User: The target is the sporulation lipoprotein YhcN/YlaJ from Psychrobacillus, possibly just one domain of it. What site does it offer this 94-residue minibinder?

Target sequence: MKKSIIFFLLALSLGACSSAQEQVIFPSDDSTSLNPIIQKHDTIHGYKSVINEEAILVAISINRFDRFNKTKIEKKLTKQIEKAFPEKEVLVSGDQKVMWEVESIIEQKPKKEDLKKLIEKIKSLSKEET

Starting binder: SLISPKDRRRFMRRFNKLMEEMEKGNPEESLKAMGMIMNVLRDMLREIFEQAGIKSEKIKRAIIQSLNKQFEAAYDAGLAEEFFRREFTILLNL

Here is the predicted structure of the unmutated complex.
């Protein structure tokens, strides 16, 4: 009964001990609390984020078999982050191209002025379809 | 079992429909059906966590991520259908 439930859940959890969710925020000393919001999404296994005074840009890594639902995941996470940080313009993307752009920014470690330009470039590219 | 009779019937209908879609679909439809079956299994796990009184978000996340990884390994081994049927039966009867 309760012992068999506990045993089954313990057996499942053994497979998770080699797994770590990747989470990167730039600037690295930014205290923005994205992880409590993002870690509630079972469909996401990692993220990288770039943050300035005006914007939060998040590239998410969606599980292979949950990518069919990308748009819904992006919209839900966007609303949750907007609620937590109403003063920020939020962009959430599950696209690999956006992840590459975010990784490039994090590697460059741009200064404040250049960071703003790079964030605006990505926001402009994501709105191109409208 | 920890899953109510009402939820048991609901999960069974969702699962059976999606298993048919996985088997009959073209490759794109089959992949989508597999993702939706994983949603069913994760919903069943969340119900089990509630009924068993498991509240630790860290433990719940670890268990769900283990399920996700086990499915990916099963899919790569050509055992997706066997994985779904086994896990659904186990979860339904906890």
């Amino acid at each position: 009964m309760k012992k068999s439930i506990i045993f089954f859940l313990l057996a499942l959890s053994l497979g998770a001990c080699s797994s770590a969710q990747e989470q990167v925020i730039f600037p690295s000393d930014d205290s923005t609390s994205l992880n409590p919001i993002i870690q509630k999404h079972d469909t996401i296994h990692g993220y990288k984020s770039v943050i300035n005074e005006e914007a939060i840009l998040v590239a998410i890594s969606i599980n292979r078999f949950d990518r069919f639902n990308k748009t819904k995941i992006e919209k839900k996470l966007t609303k949750q982050i907007e609620k937590a940080f109403p003063e920020k313009e939020v962009l959430v993307s599950g696209d690999q191209k956006v992840m590459w752009e975010v990784e490039s920014i994090i590697e460059q470690k741009p200064k404040k002025e250049d960071l703003k330009k790079l964030i605006e470039k990505i926001k402009s590219l994501s709105k191109e379809e409208t | 079992s920890l899953i109510s009779p009402k939820d048991r019937r609901r999960f069974m209908r969702r699962f059976n429909k999606l298993m048919e879609e996985m088997e009959k679909g073209n490759p794109e439809e089959s992949l989508k059906a597999m993702g939706m079956i994983m949603n069913v299994l994760r919903d069943m796990l969340r119900e089990i966590f509630e009924q068993a009184g498991i509240k630790s978000e860290k433990i719940k996340r670890a268990i769900i991520q283990s399920l996700n990884k086990q499915f990916e390994a099963a899919y790569d081994a050509g055992l997706a259908e066997e994985f779904f049927r086994r896990e659904f039966t186990i979860l339904l009867n906890l």

Advisor: The site spans the target's hydrophobic N-terminal helix, a largely polar stretch from Q39 to H45, and a patch where R64 and D66 adjoin aromatic F65 and F68. All structures and binding outcomes here come from calculation, not experiment.

User: What happens with binder mutations G35Y, A62D, Q65F and E72Y?

Advisor: G35, in helix 2, grazes target F65, D66 and F68. In helix 3, A62 grazes target A16, Q65 hydrogen-bonds to target D42's backbone, and E72 lies against target F65. The predicted loss is large. No reliable pose emerges, perhaps because three new rings crowd the interface.

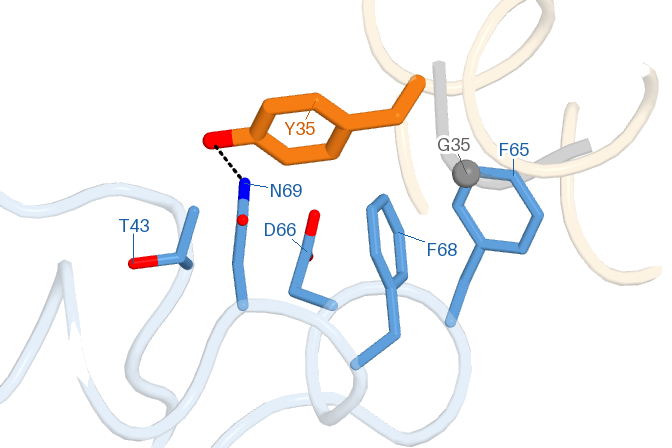
G35Y near target F65, D66 and F68, with the old side chain gray, the new one orange and target residues blue. The close-ups each come from a single predicted structure, whose polar contacts are dashed; a bond that most other predictions lack is treated as absent in the text.

User: What about G35E with R42K?

Advisor: G35 makes only glancing contact, while R42, also in helix 2, forms a salt bridge with target D66. This variant is strongly disfavored by the calculation and cannot be placed confidently. A carboxylate near target D66 may be repelled.

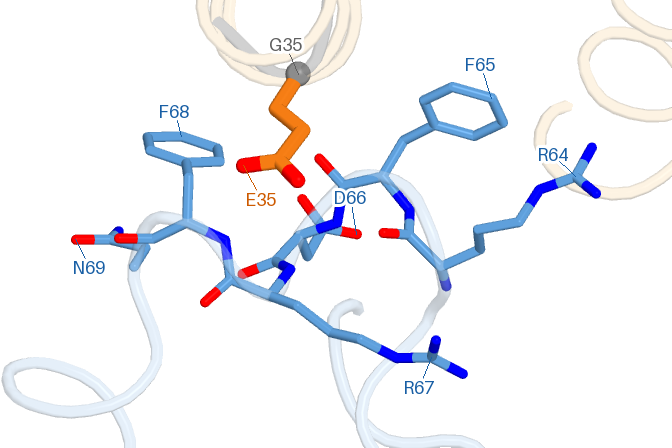
G35E, overlaid on the earlier design's pose, near target F65, D66 and F68.

User: And N39W with D76Q?

Advisor: N39 in helix 2 brushes target D66 and F68; D76 in helix 3 pairs with target R64. Predicted binding is weaker. The pose is uncertain, so added bulk and lost charge are only possible explanations.

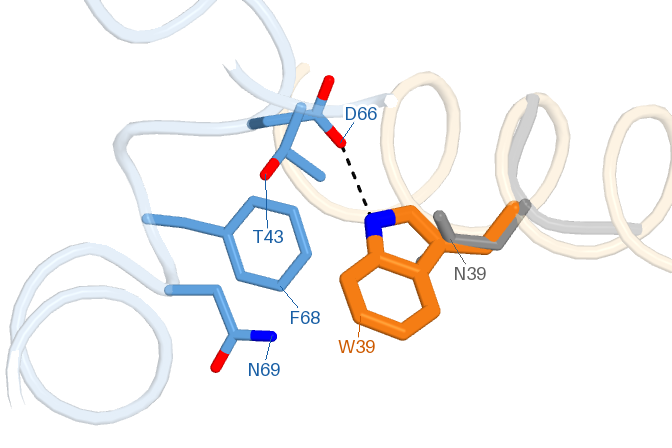
N39W beside target D66 and F68.

User: What do L31E and R61Y do?

Advisor: L31 in helix 2 rests on target F65, and R61 in helix 3 touches and hydrogen-bonds to target Q39. Predicted affinity increases, making this the parent sequence for subsequent variants. E31 keeps the contact and bridges to target R64, which binder D76 releases. Y61 meets target A20, Q21 and D42 and hydrogen-bonds to I44's backbone. The charge pair, the ring spanning two target loops, or both could be responsible.

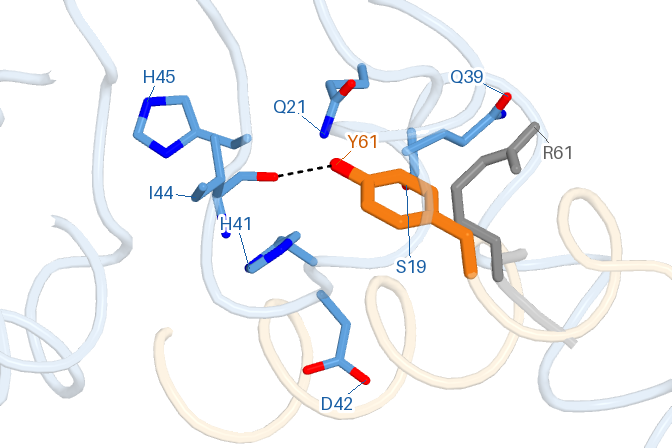
R61Y among target Q21, Q39, D42 and I44.

User: How about N39R, R42K, A62W and K69G?

Advisor: N39 and A62 make marginal contacts, R42 bridges to target D42 and D66, and K69 in helix 3 hydrogen-bonds to target S19. Predicted binding is much weaker. K42 retains a salt bridge only to target D66, W62 reaches target S13, and G69 makes no lasting contact. Lost polar interactions may contribute, as may glycine loosening the helix.

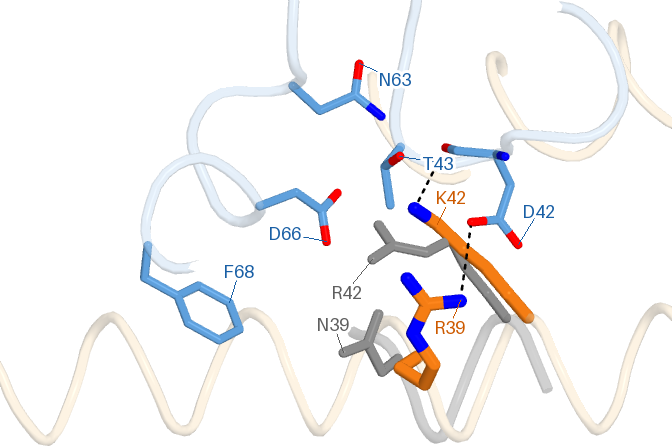
R42K and N39R near target D42, D66 and F68.

User: What follows from E31K and E72I?

Advisor: Both glutamates touch target F65, and E31 pairs with target R64. The result is a predicted loss. Both replacements still meet the ring, and I72 also touches target R64, whose salt bridge passes back to binder D76. Placing lysine near that arginine is a plausible cost.

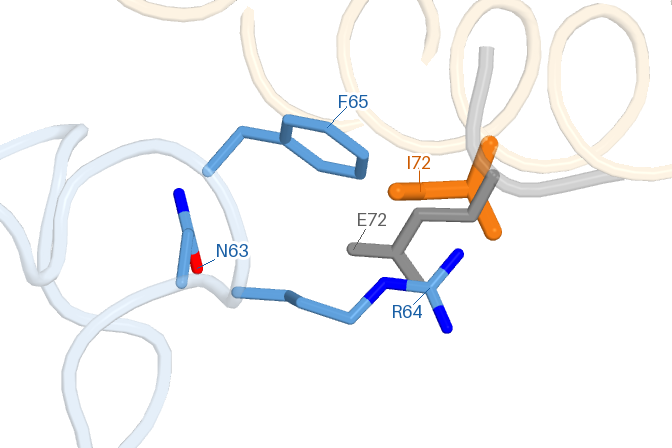
E72I beside target R64 and F65.

User: And N68W, F71L, E72W and Y75E?

Advisor: All sit in helix 3, where N68 hydrogen-bonds to target D42's backbone and the others contact target F65. Predicted affinity decreases sharply. Without a dependable pose, disruption of the packing around that phenylalanine remains a guess.

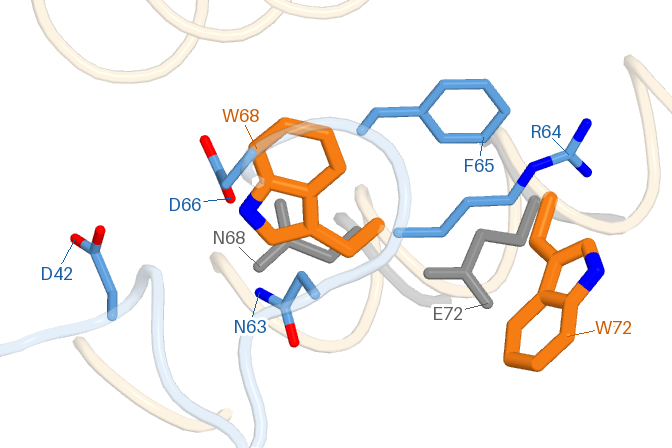
N68W and E72W near target D42, R64 and F65.

User: What does E72G do alone?

Advisor: E72 lies against target F65. The variant is predicted to bind more weakly. G72 has no steady contact, suggesting that glutamate's methylene groups supply useful packing, although its greater helix propensity may also matter.

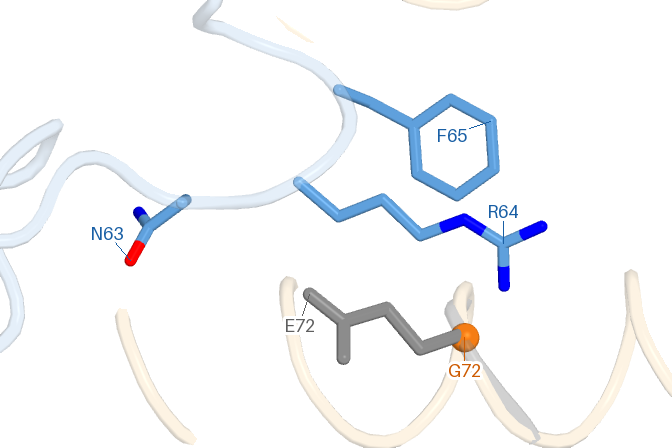
E72G beside target N63, R64 and F65.

User: What about E57I, K58A, S66T and F71M?

Advisor: Along helix 3, E57 touches target K40, K58 grazes target Q39, and F71 meets target F65. S66 contacts target L12 and A16, hydrogen-bonding to the former's backbone. The calculation favors this variant, and all four mutations enter the parent sequence. I57 covers target Q39 and K40, while T66 and M71 keep their packing partners, though T66 lacks that hydrogen bond. Isoleucine's broader contact may help, but no mutation's share is isolated.

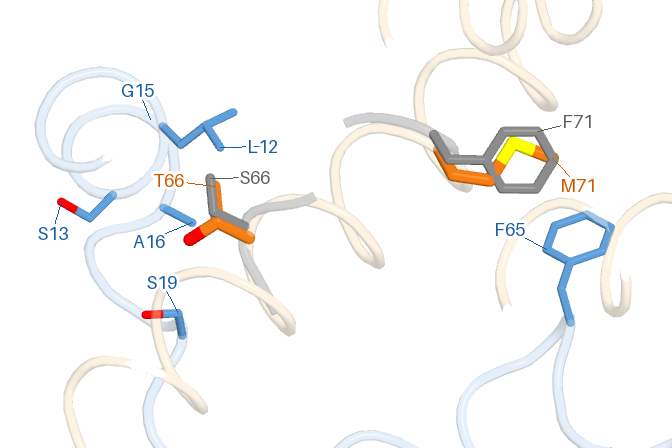
S66T and F71M with target L12, A16 and F65.

User: How do Y61T, Q70Y, D76E and L91M fare?

Advisor: Y61 now touches target A20, Q21, Q39, H41 and D42 and bonds to I44's backbone. Q70 in helix 3 grazes target L12, D76 again pairs with target R64, and L91 in helix 4 meets target F8. There is a large predicted loss. Y70 and M91 pack against their respective partners, but E76 disengages and T61 merely brushes target Q39. Threonine is probably too short to replace the ring.

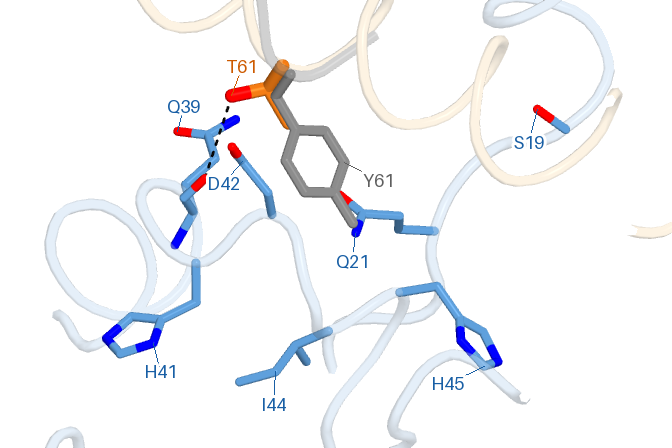
Y61T among target Q21, Q39, H41 and D42.

User: And M34A?

Advisor: M34, in helix 2, rests against target F65. Predicted affinity decreases. A34 still reaches the ring, but binder Q65, N68 and Y75 lose contacts with target H45, N63 and R64, respectively. Methionine's longer side chain may help seat the binder.

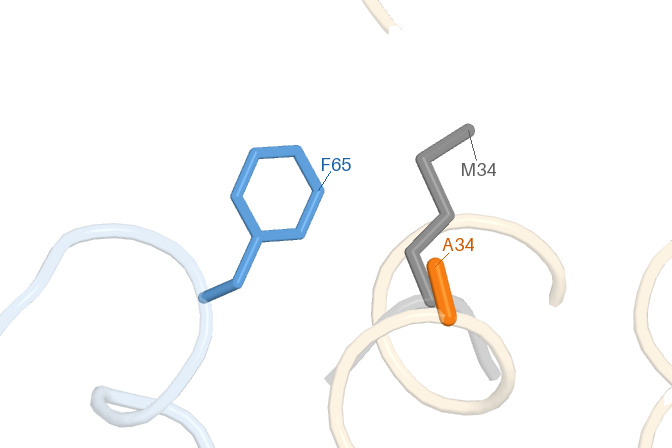
M34A beside target F65.

User: What does F49L do?

Advisor: F49, in helix 2, lies on target L9. The variant is predicted to bind more tightly, so L49 joins the parent sequence. It keeps the same partner, while binder A62 settles onto target A16 and binder T66 shifts its packing from there to target G15. Leucine may let the helices fit together better, though the contacts do not establish why.

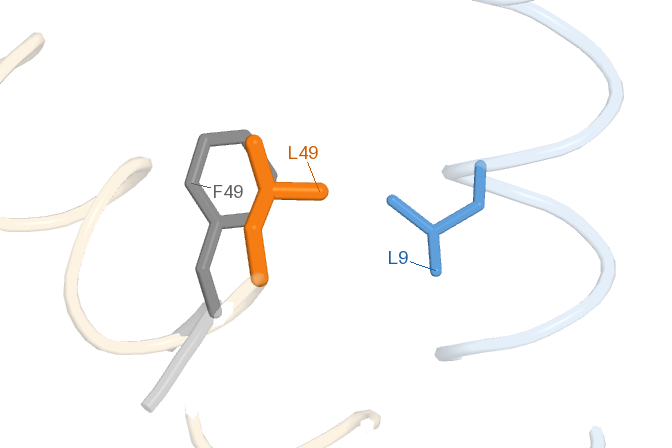
F49L beside target L9.

User: What about Y61Q and K69R?

Advisor: Y61 spans the target loops around Q21 and D42, and K69 hydrogen-bonds to target S18's backbone. Predicted binding is far weaker. R69 engages target S19, while Q61 makes only a hydrogen bond to target H41's backbone. That bond probably cannot make up for the ring's packing.

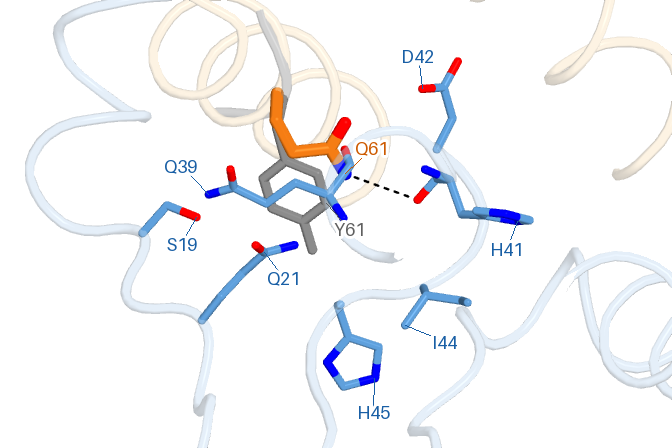
Y61Q among target Q21, H41, D42 and I44.

User: And L45F, Y61K, I64E and Q65I?

Advisor: L45 in helix 2 touches target L12, and Y61 lies between those loops. Nearby, I64 meets target D42, while Q65 touches target S19 and hydrogen-bonds to target N63. The calculation strongly disfavors the variant and yields no trustworthy pose. Removing the ring and placing an acid beside target D42 could both contribute.

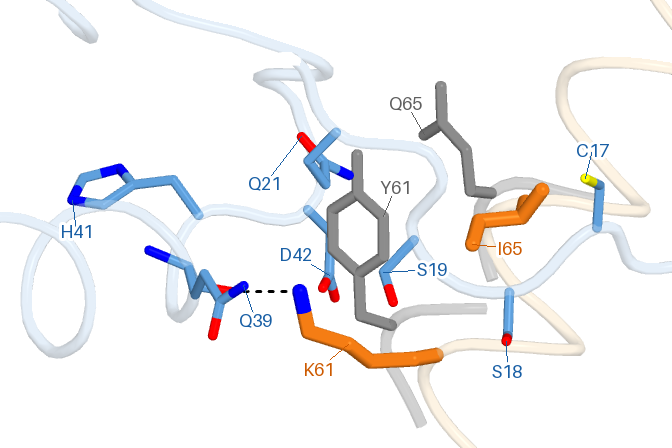
Y61K and Q65I near target S19, Q21 and D42.

User: What happens with E50D?

Advisor: E50, in helix 2, has no persistent target contact. Predicted affinity is about the same, and the parent sequence stays. D50 also lacks a partner, which likely explains why shortening the acid matters little.

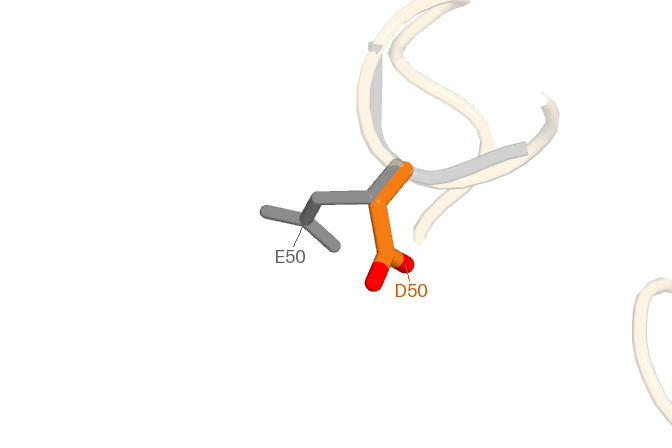
E50D, with no target residue close enough to draw.

User: How about R46K, Y61R, I90Y and L94M?

Advisor: R46 in helix 2 pairs with target D42, and Y61 spans the loops. I90 in helix 4 touches target F8, and terminal L94 meets target S4, I5 and F8. Predicted affinity falls steeply. K46, Y90 and M94 keep most of those contacts. R61 hydrogen-bonds to the target backbone at Q39, H41 and I44 but packs only against Q39, and binder I57 loses its packing. Again, hydrogen bonds seem a poor substitute for the ring.

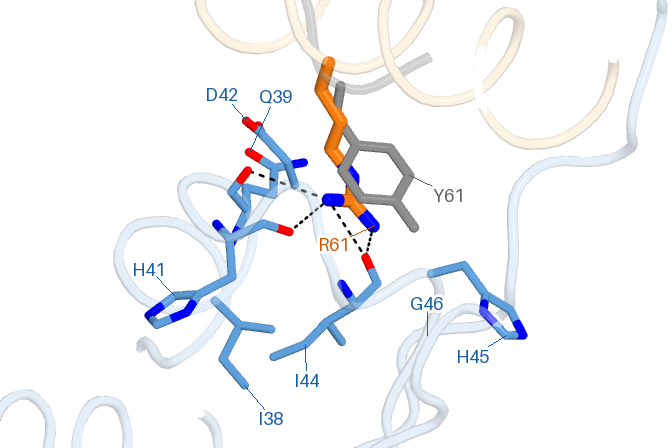
Y61R near target Q39, H41 and I44.

User: What if M34A comes with G35N?

Advisor: M34 rests on target F65, and G35 skims target F65 and F68. The predicted loss is large. N35 presses against both rings, A34 loses contact, and binder E31 and K32 lose their partners. M34A alone cost less in an earlier parent sequence, so a side chain at 35 may push helix 2 away.

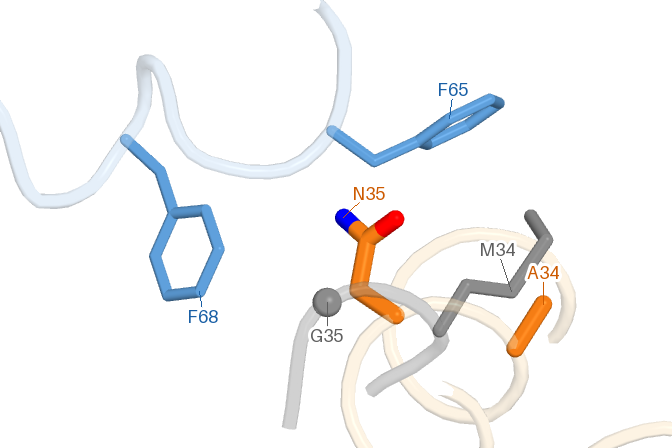
G35N and M34A beside target F65 and F68.

User: And L94H?

Advisor: L94, at the binder's tip, touches target S4, I5 and F8. Predicted binding is essentially unchanged, and the mutation is not kept. H94 contacts only target I5, which gains binder I48 as a partner and loses binder L2. Packing by this terminal residue may contribute little.

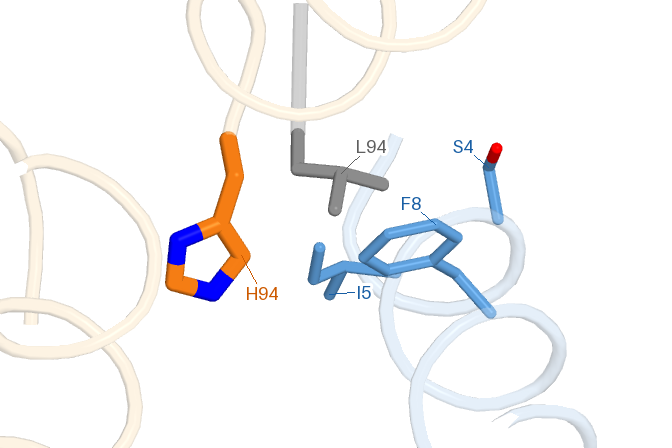
L94H beside target S4, I5 and F8.

User: Which design comes out best overall?

Advisor: It carries L31E, F49L, E57I, K58A, R61Y, S66T and F71M. Its predicted binding is far stronger than the starting design's, and its interface is modelled with confidence.

Final binder: SLISPKDRRRFMRRFNKLMEEMEKGNPEESEKAMGMIMNVLRDMLREILEQAGIKSIAIKYAIIQTLNKQMEAAYDAGLAEEFFRREFTILLNL

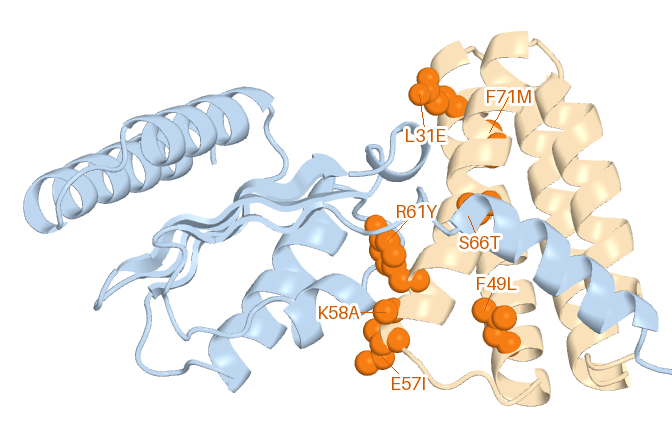
The final complex, with the target pale blue, the binder pale orange and side chains that differ from the start as orange spheres.

User: What does this target want from a binder?

Advisor: The predictions favor tyrosine at binder position 61, combining broad packing with a hydrogen bond to target I44's backbone. Every variant replacing it brings a large predicted loss, though each carries other mutations too.

Around target F65, they favor side chains long enough to pack, with the clearest evidence for binder M34 and E72, alongside M71 and Y75. Glycine appears to suit position 35, and an acid at 31 complements target R64. The best design also keeps binder R42 and R46 facing target aspartates, and polar Q65, N68 and K69 for hydrogen bonds.

Along the target's N-terminal helix, the preferred surface is largely aliphatic, with leucine favored over phenylalanine at binder position 49. The calculations argue against trimming 34 or 72 and, less directly, against adding a side chain at 35, putting a positive charge at 31 or giving up the ring at 61.